Changing a nanobody's interface with an Lrp/AsnC family regulator

The target was an Lrp/AsnC family transcriptional regulator from Aquamicrobium sp. Its binding site combined a helical surface, a neighbouring strand and the loop between them.

Target sequence: QATALAQAVGASPASCWRRIKLLESRGVLGKTVRLVDPEKVNKGITVICQIKMKSHDHEARTKFEEFINNSTNAIECYSISGEWDYLIIFILENINEFHDFLMNNILQHKSVYNSSSHFALKRVKYSTSIPV

Starting nanobody (VHH): QVQLVESGGGLVQAGGSLRLSCGASGTTSPLYSMGWYRQASGKQRELVASITIDGRTNYADSVKGRFTISRDNAKNTVYLQMNSLKPEDTAVYYCKAVERTGSTMNGYWGQGTQVTVSS

A model of the two together, with the target as the first chain:
């Protein structure tokens, strides 16, 4: 809350609120979100999935990226260098759910050649803070 | 390295039947799942049917009631019995297998077999 922040930095709550709103208006601060423990909402597996595309043309990549952006179980997707074209982080309930999504959606996508996936065994570190 | 070889494709009259087979080599363990995709000329590839190692099946709506997928885990072989065939079933049918090795899941494709259904 602004009151606790104001006390920590020696400023009024109103001053802190104004400064926060200024940073938000300038695009420095994004929206506030709450973190969810995946296990407490029955999302018990994390899958690290790499995708190889059939082609590297712009239209194919745009359509695939739109598909991933619309996929609710995909929480991160990076275009990467090297042998694979994309790395995607999925959070799902179980291995069968991932397998079904892989077969029905990912591998059926016309731009996708193949995939290689790893199930995460342990989340060793997770942080949303940016070291600046 | 898993390799898949399809067989059983061919030409058949509408209303007829075909049975596709796909054998996997390059592994001694049963594959996590196996299945069939098809691609008709000028169309996108679609999943036809899949079956997991424990027998759970999934079918495209367009083939439910007409096609039956089965597997022989000892031979790492998947079969697709195709009954009441229609001209719109004409396509190249590709075998797909998913291998699970510990915490890794990898896919493999066969070369494809042509199925042509004449009216």
């Amino acid at each position: 809350q602004a009151t606790a922040l104001a006390q920590a930095v020696g400023a009024s709550p109103a001053s802190c609120w104004r400064r926060i709103k200024l940073l938000e208006s300038r695009g420095v601060l994004g929206k506030t979100v709450r973190l969810v423990d995946p296990e407490k909402v029955n999302k018990g597996i994390t899958v690290i999935c790499q995708i190889k595309m059939k082609s590297h043309d712009h239209e194919a990549r745009t359509k695939f990226e739109e598909f991933i952006n619309n996929s609710t179980n995909a929480i991160e997707c990076y275009s990467i260098s090297g042998e694979w074209d994309y790395l995607i982080i999925f959070i799902l309930e179980n291995i069968n759910e991932f397998h079904d999504f892989l077969m029905n959606n990912i591998l059926q996508h016309k731009s996708v050649y193949n995939s290689s996936s790893h199930f995460a065994l342990k989340r060793v570190k997770y942080s949303t803070s940016i070291p600046v | 390295q898993v390799q898949l070889v399809e067989s059983g494709g061919g030409l058949v009259q509408a209303g007829g039947s075909l049975r596709l087979s796909c054998g996997a080599s390059g592994t001694t363990s049963p594959l996590y799942s196996m299945g069939w995709y098809r691609q008709a000329s000028g169309k996108q590839r679609e999943l036809v049917a899949s079956i997991t190692i424990d027998g759970r099946t999934n079918y495209a709506d367009s083939v439910k009631g007409r096609f039956t997928i089965s597997r022989d885990n000892a031979k790492n072989t998947v079969y697709l019995q195709m009954n009441s065939l229609k001209p719109e079933d004409t396509a190249v049918y590709y075998c797909k297998a998913v291998e699970r090795t510990g915490s890794t899941m990898n896919g493999y494709w066969g070369q494809g077999t042509q199925v042509t259904v004449s009216s």

All structures and binding outcomes here were computed, and none was measured. Residues are numbered sequentially along each chain, without an antibody numbering scheme.

In the starting model, the binder's CDR1 and CDR2 faced the target's helical surface from I95 to N104. Its framework met the target loop around L107 and Q108, and its CDR3 ran alongside the target strand from Y113 to F119. Each trial mutated the best design so far, called the baseline, and was compared with it.

1. Grafting T104->H onto the baseline left its predicted grip on the target about the same. The CDR3 threonine had rested against target H118 and hydrogen-bonded to it. Histidine still lay against H118 but bonded to target S116 instead, in what seemed an even exchange. The starting design remained the baseline.

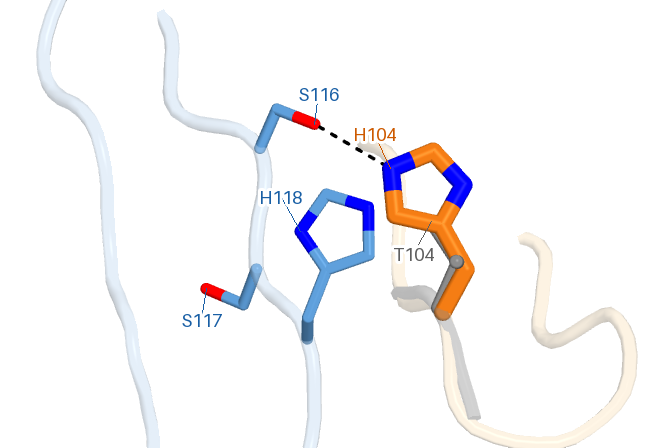
T104->H near target S116, S117 and H118, with the old side chain gray, the new one orange and target residues blue. Dashes in these pictures mark polar contacts in a single prediction; a bond that most other predictions lack is treated as absent in the text.

2. S33->Q + R56->K + M105->L versus the baseline: predicted binding was far weaker. In the binder, S33 had hydrogen-bonded to target H99, R56 had formed a salt bridge with target D100, and M105 had nestled against target F98 and F119. The variant could not be placed reliably on the target, so its contacts were unknown and no single mutation could be blamed. All three were discarded.

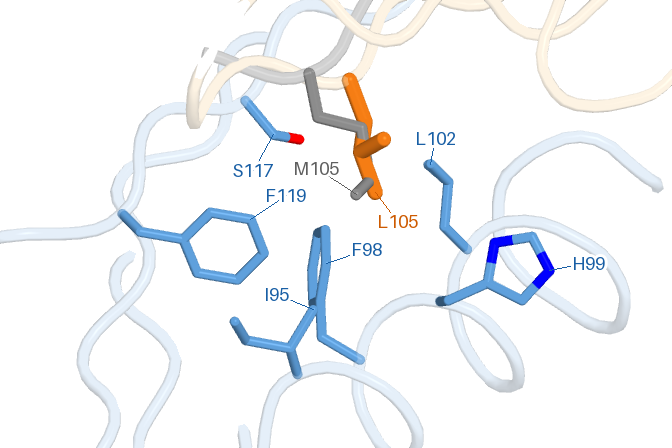
M105->L among target residues including F98, H99, L102 and F119.

3. Following R56->G, the binder was predicted to bind far less tightly. This CDR2 arginine had lain against target N96 while pairing its positive charge with target D100. Glycine has no side chain to do either job, and the model found no dependable binding position, suggesting that the arginine helped anchor the nanobody. R56 stayed.

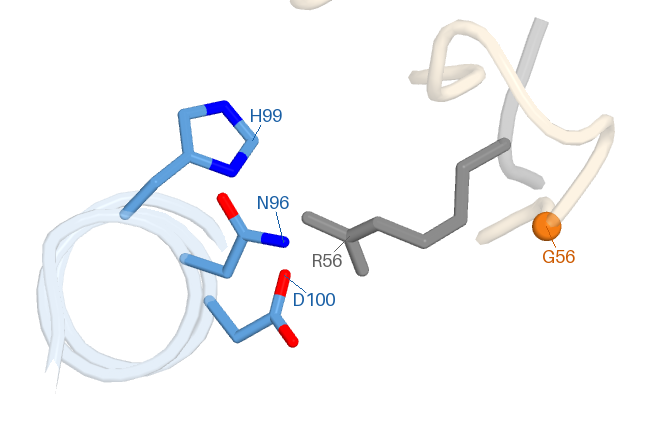
R56->G beside target N96, H99 and D100.

4. Upon R56->S, the complex was expected to form far less readily. Serine can make hydrogen bonds, but it is short and uncharged, making it a poor substitute in a salt bridge with target D100. The binder's placement was again uncertain. Polarity alone was apparently not enough here, and the baseline was unchanged.

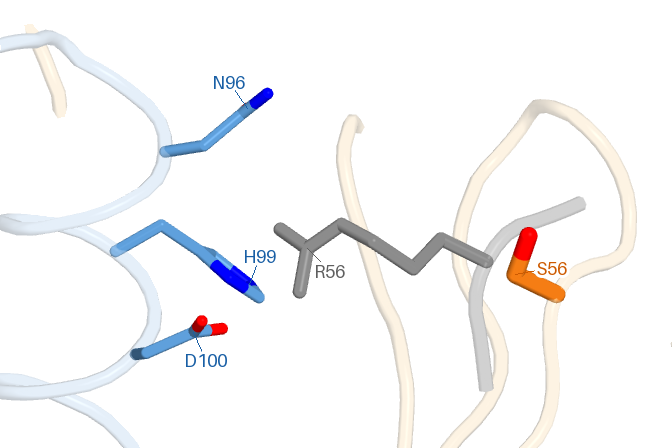
R56->S beside target N96, H99 and D100.

5. Grafting Y32->F + S33->R + S103->R onto the baseline greatly loosened its predicted grip. Binder Y32 and S33 had hydrogen-bonded to target N96 and H99, respectively, while S103 had touched target L121 and paired its backbone with target F119. The mutations removed three hydroxyls and put long, charged side chains in place of two small ones. Lost bonds or crowding could have been responsible, but no trustworthy structure emerged to tell them apart. The set was dropped.

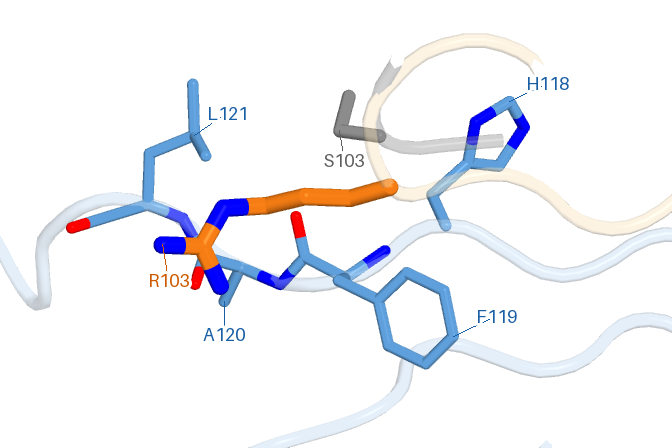
S103->R near target H118, F119, A120 and L121, with the variant overlaid on the earlier design's pose.

6. Y32->G versus the baseline: computed binding was far weaker. The CDR1 tyrosine had covered target I95 and H99 as well as bonding to target N96. With glycine, the binder had no well-defined position on the target. This single mutation suggested that the tyrosine was an important support, although it did not separate the ring's contribution from the hydroxyl's. Y32 was retained.

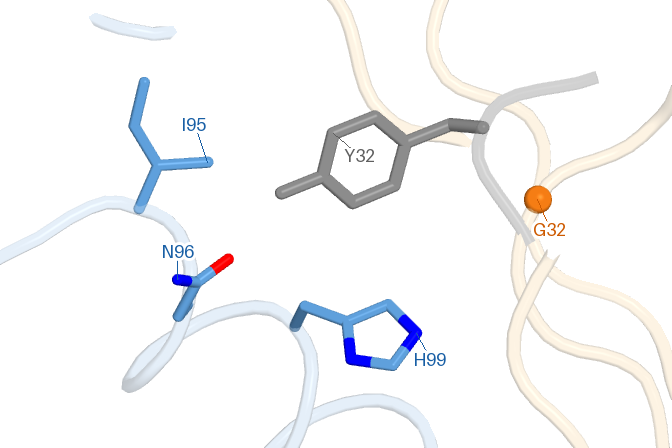
Y32->G next to target I95, N96 and H99.

7. Following K96->L + S103->A + T104->H, the binder was predicted to bind more tightly. Leucine gave up the lysine's hydrogen bond to target N114 but stayed against target M103 and L107, plausibly sparing the cost of burying a charge beside these hydrophobic residues. Binder A103 kept the backbone bond to target F119 while losing touch with L121, and H104 preserved the contacts with target H118. Elsewhere, binder M105 gained contact with target H99 and L102, and binder R45 bonded to the backbone of target H109. The histidine had made little difference alone, but neither other mutation was isolated. All three entered the new baseline.

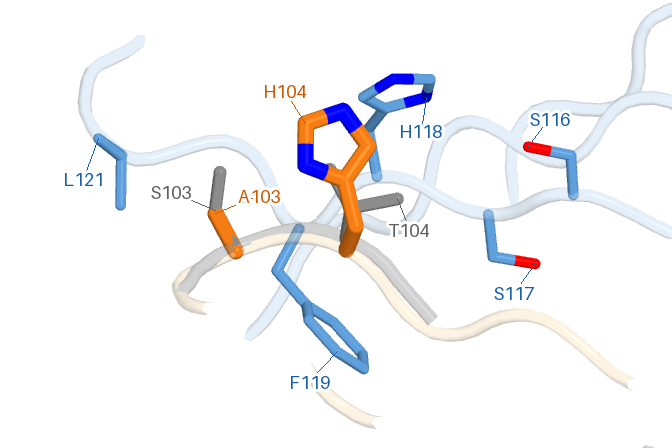
S103->A + T104->H alongside target S116, S117, H118, F119 and L121.

8. Upon G107->S, the complex was expected to form more readily. The CDR3 glycine had offered a backbone hydrogen bond to target N114. Serine kept it, added side-chain bonds to target N114 and S115, and paired its backbone with that of S115. A small hydroxyl-bearing side chain seemed well suited to fastening CDR3 to this polar strand, even though binder N106 lost its packing against target S116. The mutation was carried forward.

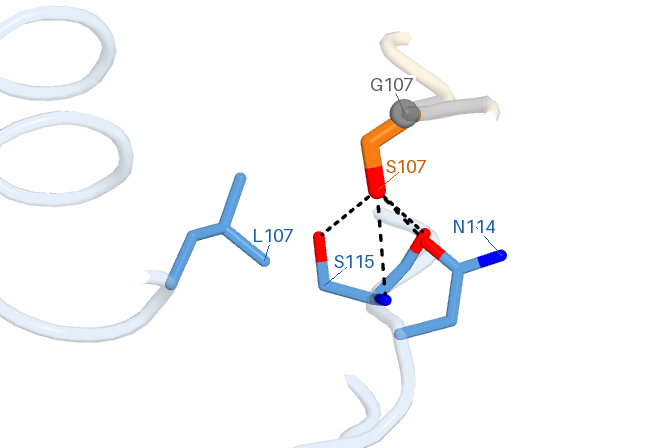
G107->S beside target L107, N114 and S115.

9. Grafting R56->S + N58->H + M105->V onto the baseline loosened its predicted grip. The salt bridge to target D100 disappeared, and binder H58 only grazed target N104, to which the asparagine had hydrogen-bonded. Valine kept the backbone bond to target S117 and the contact with F119, but no longer reached F98 or H99. The earlier result with R56->S made it a likely contributor, though the other two could have shared the cost. None was kept.

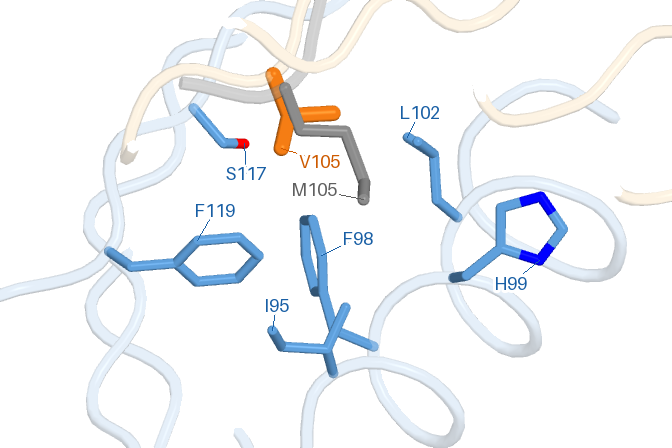
M105->V among target residues including F98, H99, S117 and F119.

10. R56->H + N106->G + S107->G versus the baseline: modelled binding was weaker. Histidine made no lasting contact in place of the salt bridge to target D100. The glycines removed side-chain bonds to target N114, S115 and S116, although backbone pairing with S115 survived. Binder Y37 also lost its contacts with target M103 and L107. A few new contacts elsewhere apparently did not offset losses at both helix and strand, and the baseline stood.

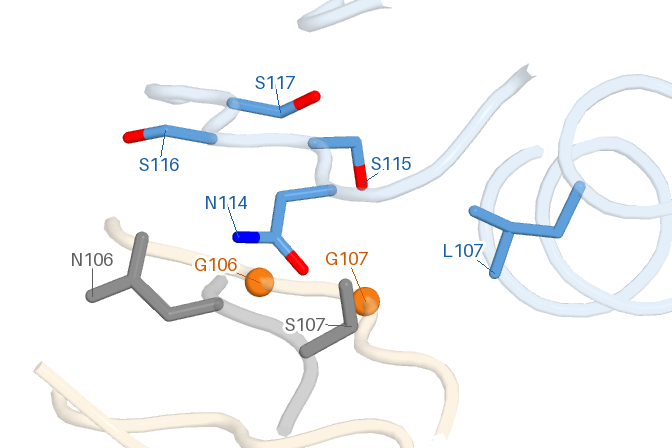
N106->G + S107->G near target residues including N114, S115 and S116.

11. Following S50->W + V98->L + H104->T, the binder was predicted to bind more tightly. The CDR2 serine had scarcely reached target M103, whereas tryptophan spread across target H99, D100 and M103 and hydrogen-bonded to N104. Binder position 98 shifted its contact from target H99 to the hydrophobic L102 and M103. The restored threonine lay against target H118 without a hydrogen bond. Fuller coverage of the helix probably outweighed losses such as binder Y32's bond to target N96, but no mutation was tested alone. This variant became the baseline.

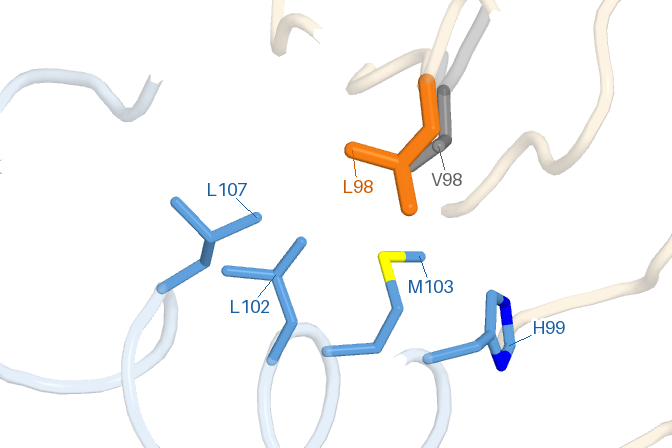
V98->L facing target H99, L102, M103 and L107.

12. Upon N58->S, the complex was expected to form about as readily. The shorter side chain lost the hydrogen bond to target N104 and found no stable replacement. That bond seemed dispensable in this design, perhaps because binder W50 also bonded to N104. The baseline kept N58.

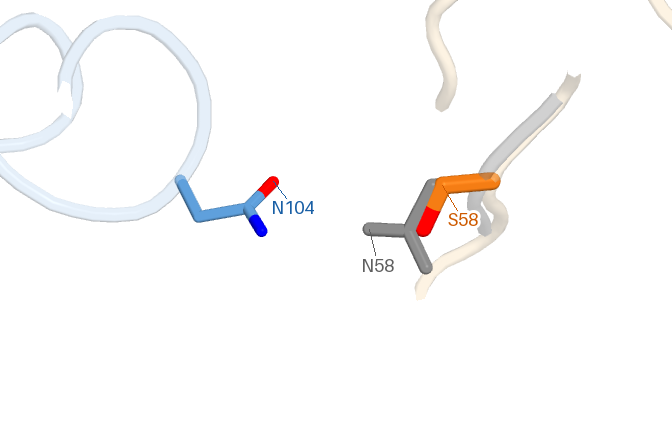
N58->S near target N104.

13. Grafting S33->V onto the baseline loosened its predicted grip. Serine had both touched and hydrogen-bonded to target H99, while valine leaned on target M103 instead. Binder T52 and R56 also lost their packing against target H99 and N96, respectively. The new hydrophobic contact apparently could not replace the fit of a small polar residue, so S33 stayed.

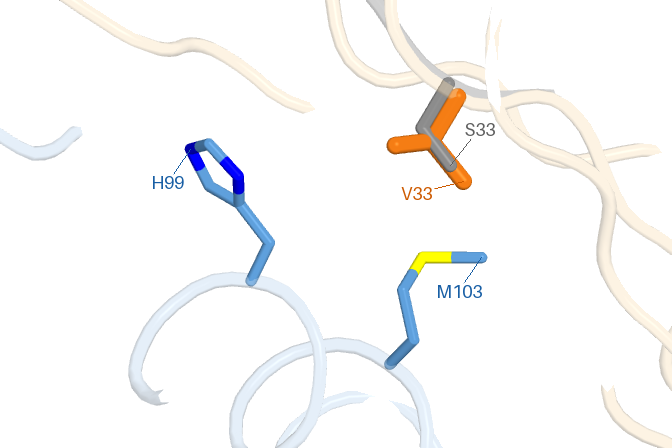
S33->V beside target H99 and M103.

14. T104->K + N106->H + S107->K versus the baseline: predicted binding was far weaker. Binder K104 still touched target H118, but H106 lost the asparagine's hold on target S116. Binder K107 kept a hydrogen bond to target N114 while losing the serine's bonds to S115, and binder W109 lost its bond to the backbone of target Y113. The larger side chains probably disturbed the close fit along the strand. The set was rejected.

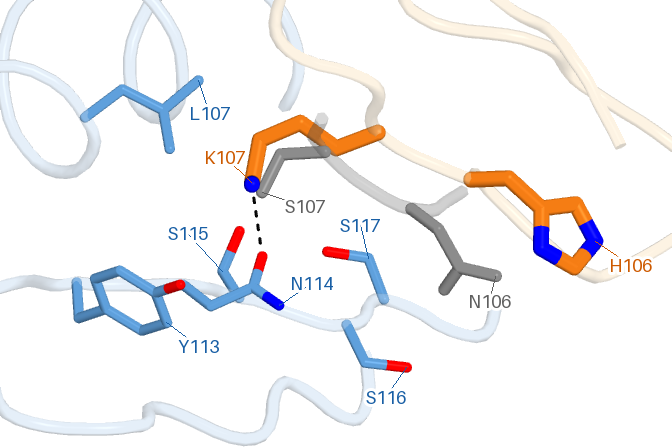
N106->H + S107->K near target L107 and the strand from Y113 to S117.

15. Following Y32->G + T104->A + S107->K, the binder was predicted to bind far less tightly. Glycine gave up the contacts with target I95 and H99, alanine only brushed target S117 and H118, and lysine again lost the bonds to target S115. Because Y32->G had been very damaging alone in the starting design, the decline could not be assigned specifically to the lysine. The baseline was unchanged.

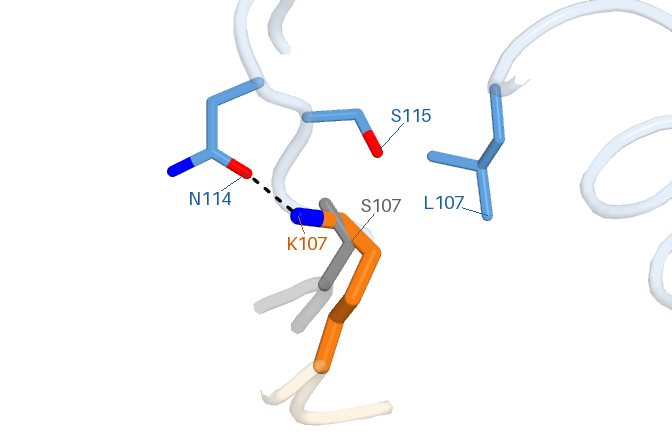
S107->K beside target L107, N114 and S115.

16. Upon L96->W, the complex was expected to form far less readily. Tryptophan touched the same target residues as leucine, M103 and L107, so its own contacts did not explain the large drop. Binder S107 lost contact with target L107, and binder T52 with target H99, hinting that the bulky ring displaced other parts of the interface. L96 was retained.

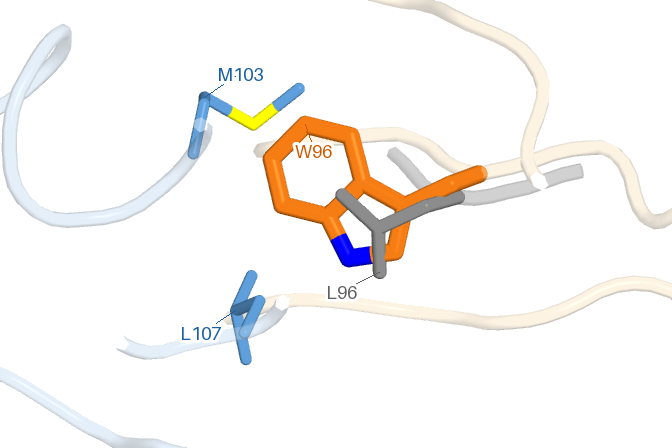
L96->W against target M103 and L107.

The best design came from trial 11 and was predicted to bind far better than the starting nanobody. It carried S50->W + K96->L + V98->L + S103->A + G107->S, with position 104 back at its original threonine.

Final sequence: QVQLVESGGGLVQAGGSLRLSCGASGTTSPLYSMGWYRQASGKQRELVAWITIDGRTNYADSVKGRFTISRDNAKNTVYLQMNSLKPEDTAVYYCLALERTGATMNSYWGQGTQVTVSS

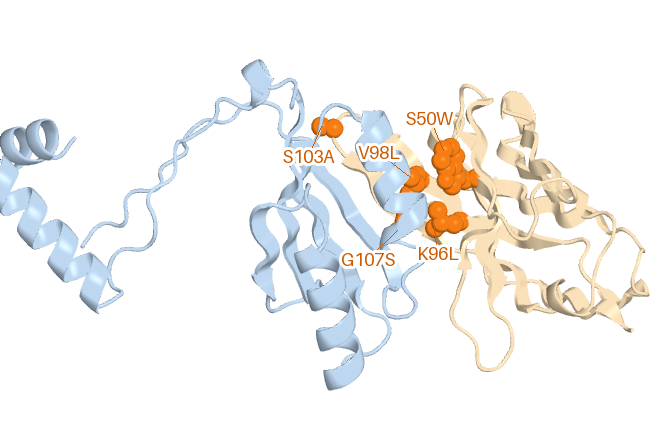
The whole final complex, with the target pale blue, the binder pale orange and side chains that differ from the start as orange spheres.

Against the target's helix, the predictions favored a binder with tyrosine at 32 over I95 and H99, a small polar serine at 33 bonding to H99, and arginine at 56 pairing with D100. They also favored covering the surface around target L102, M103 and L107 with binder W50, L96 and L98, although each of these arrived with other mutations. Along the target's strand, they favored CDR3 backbone pairing reinforced by serine at 107, the only improvement isolated by a single mutation. Binder position 104 tolerated threonine or histidine, and 58 asparagine or serine.

The predictions argued against stripping the side chains from binder positions 32 and 56, placing valine at 33, or enlarging 96 to tryptophan. On the less direct evidence of combined mutations, they also disfavored bulky residues at 106 and 107, where CDR3 lay close against the strand.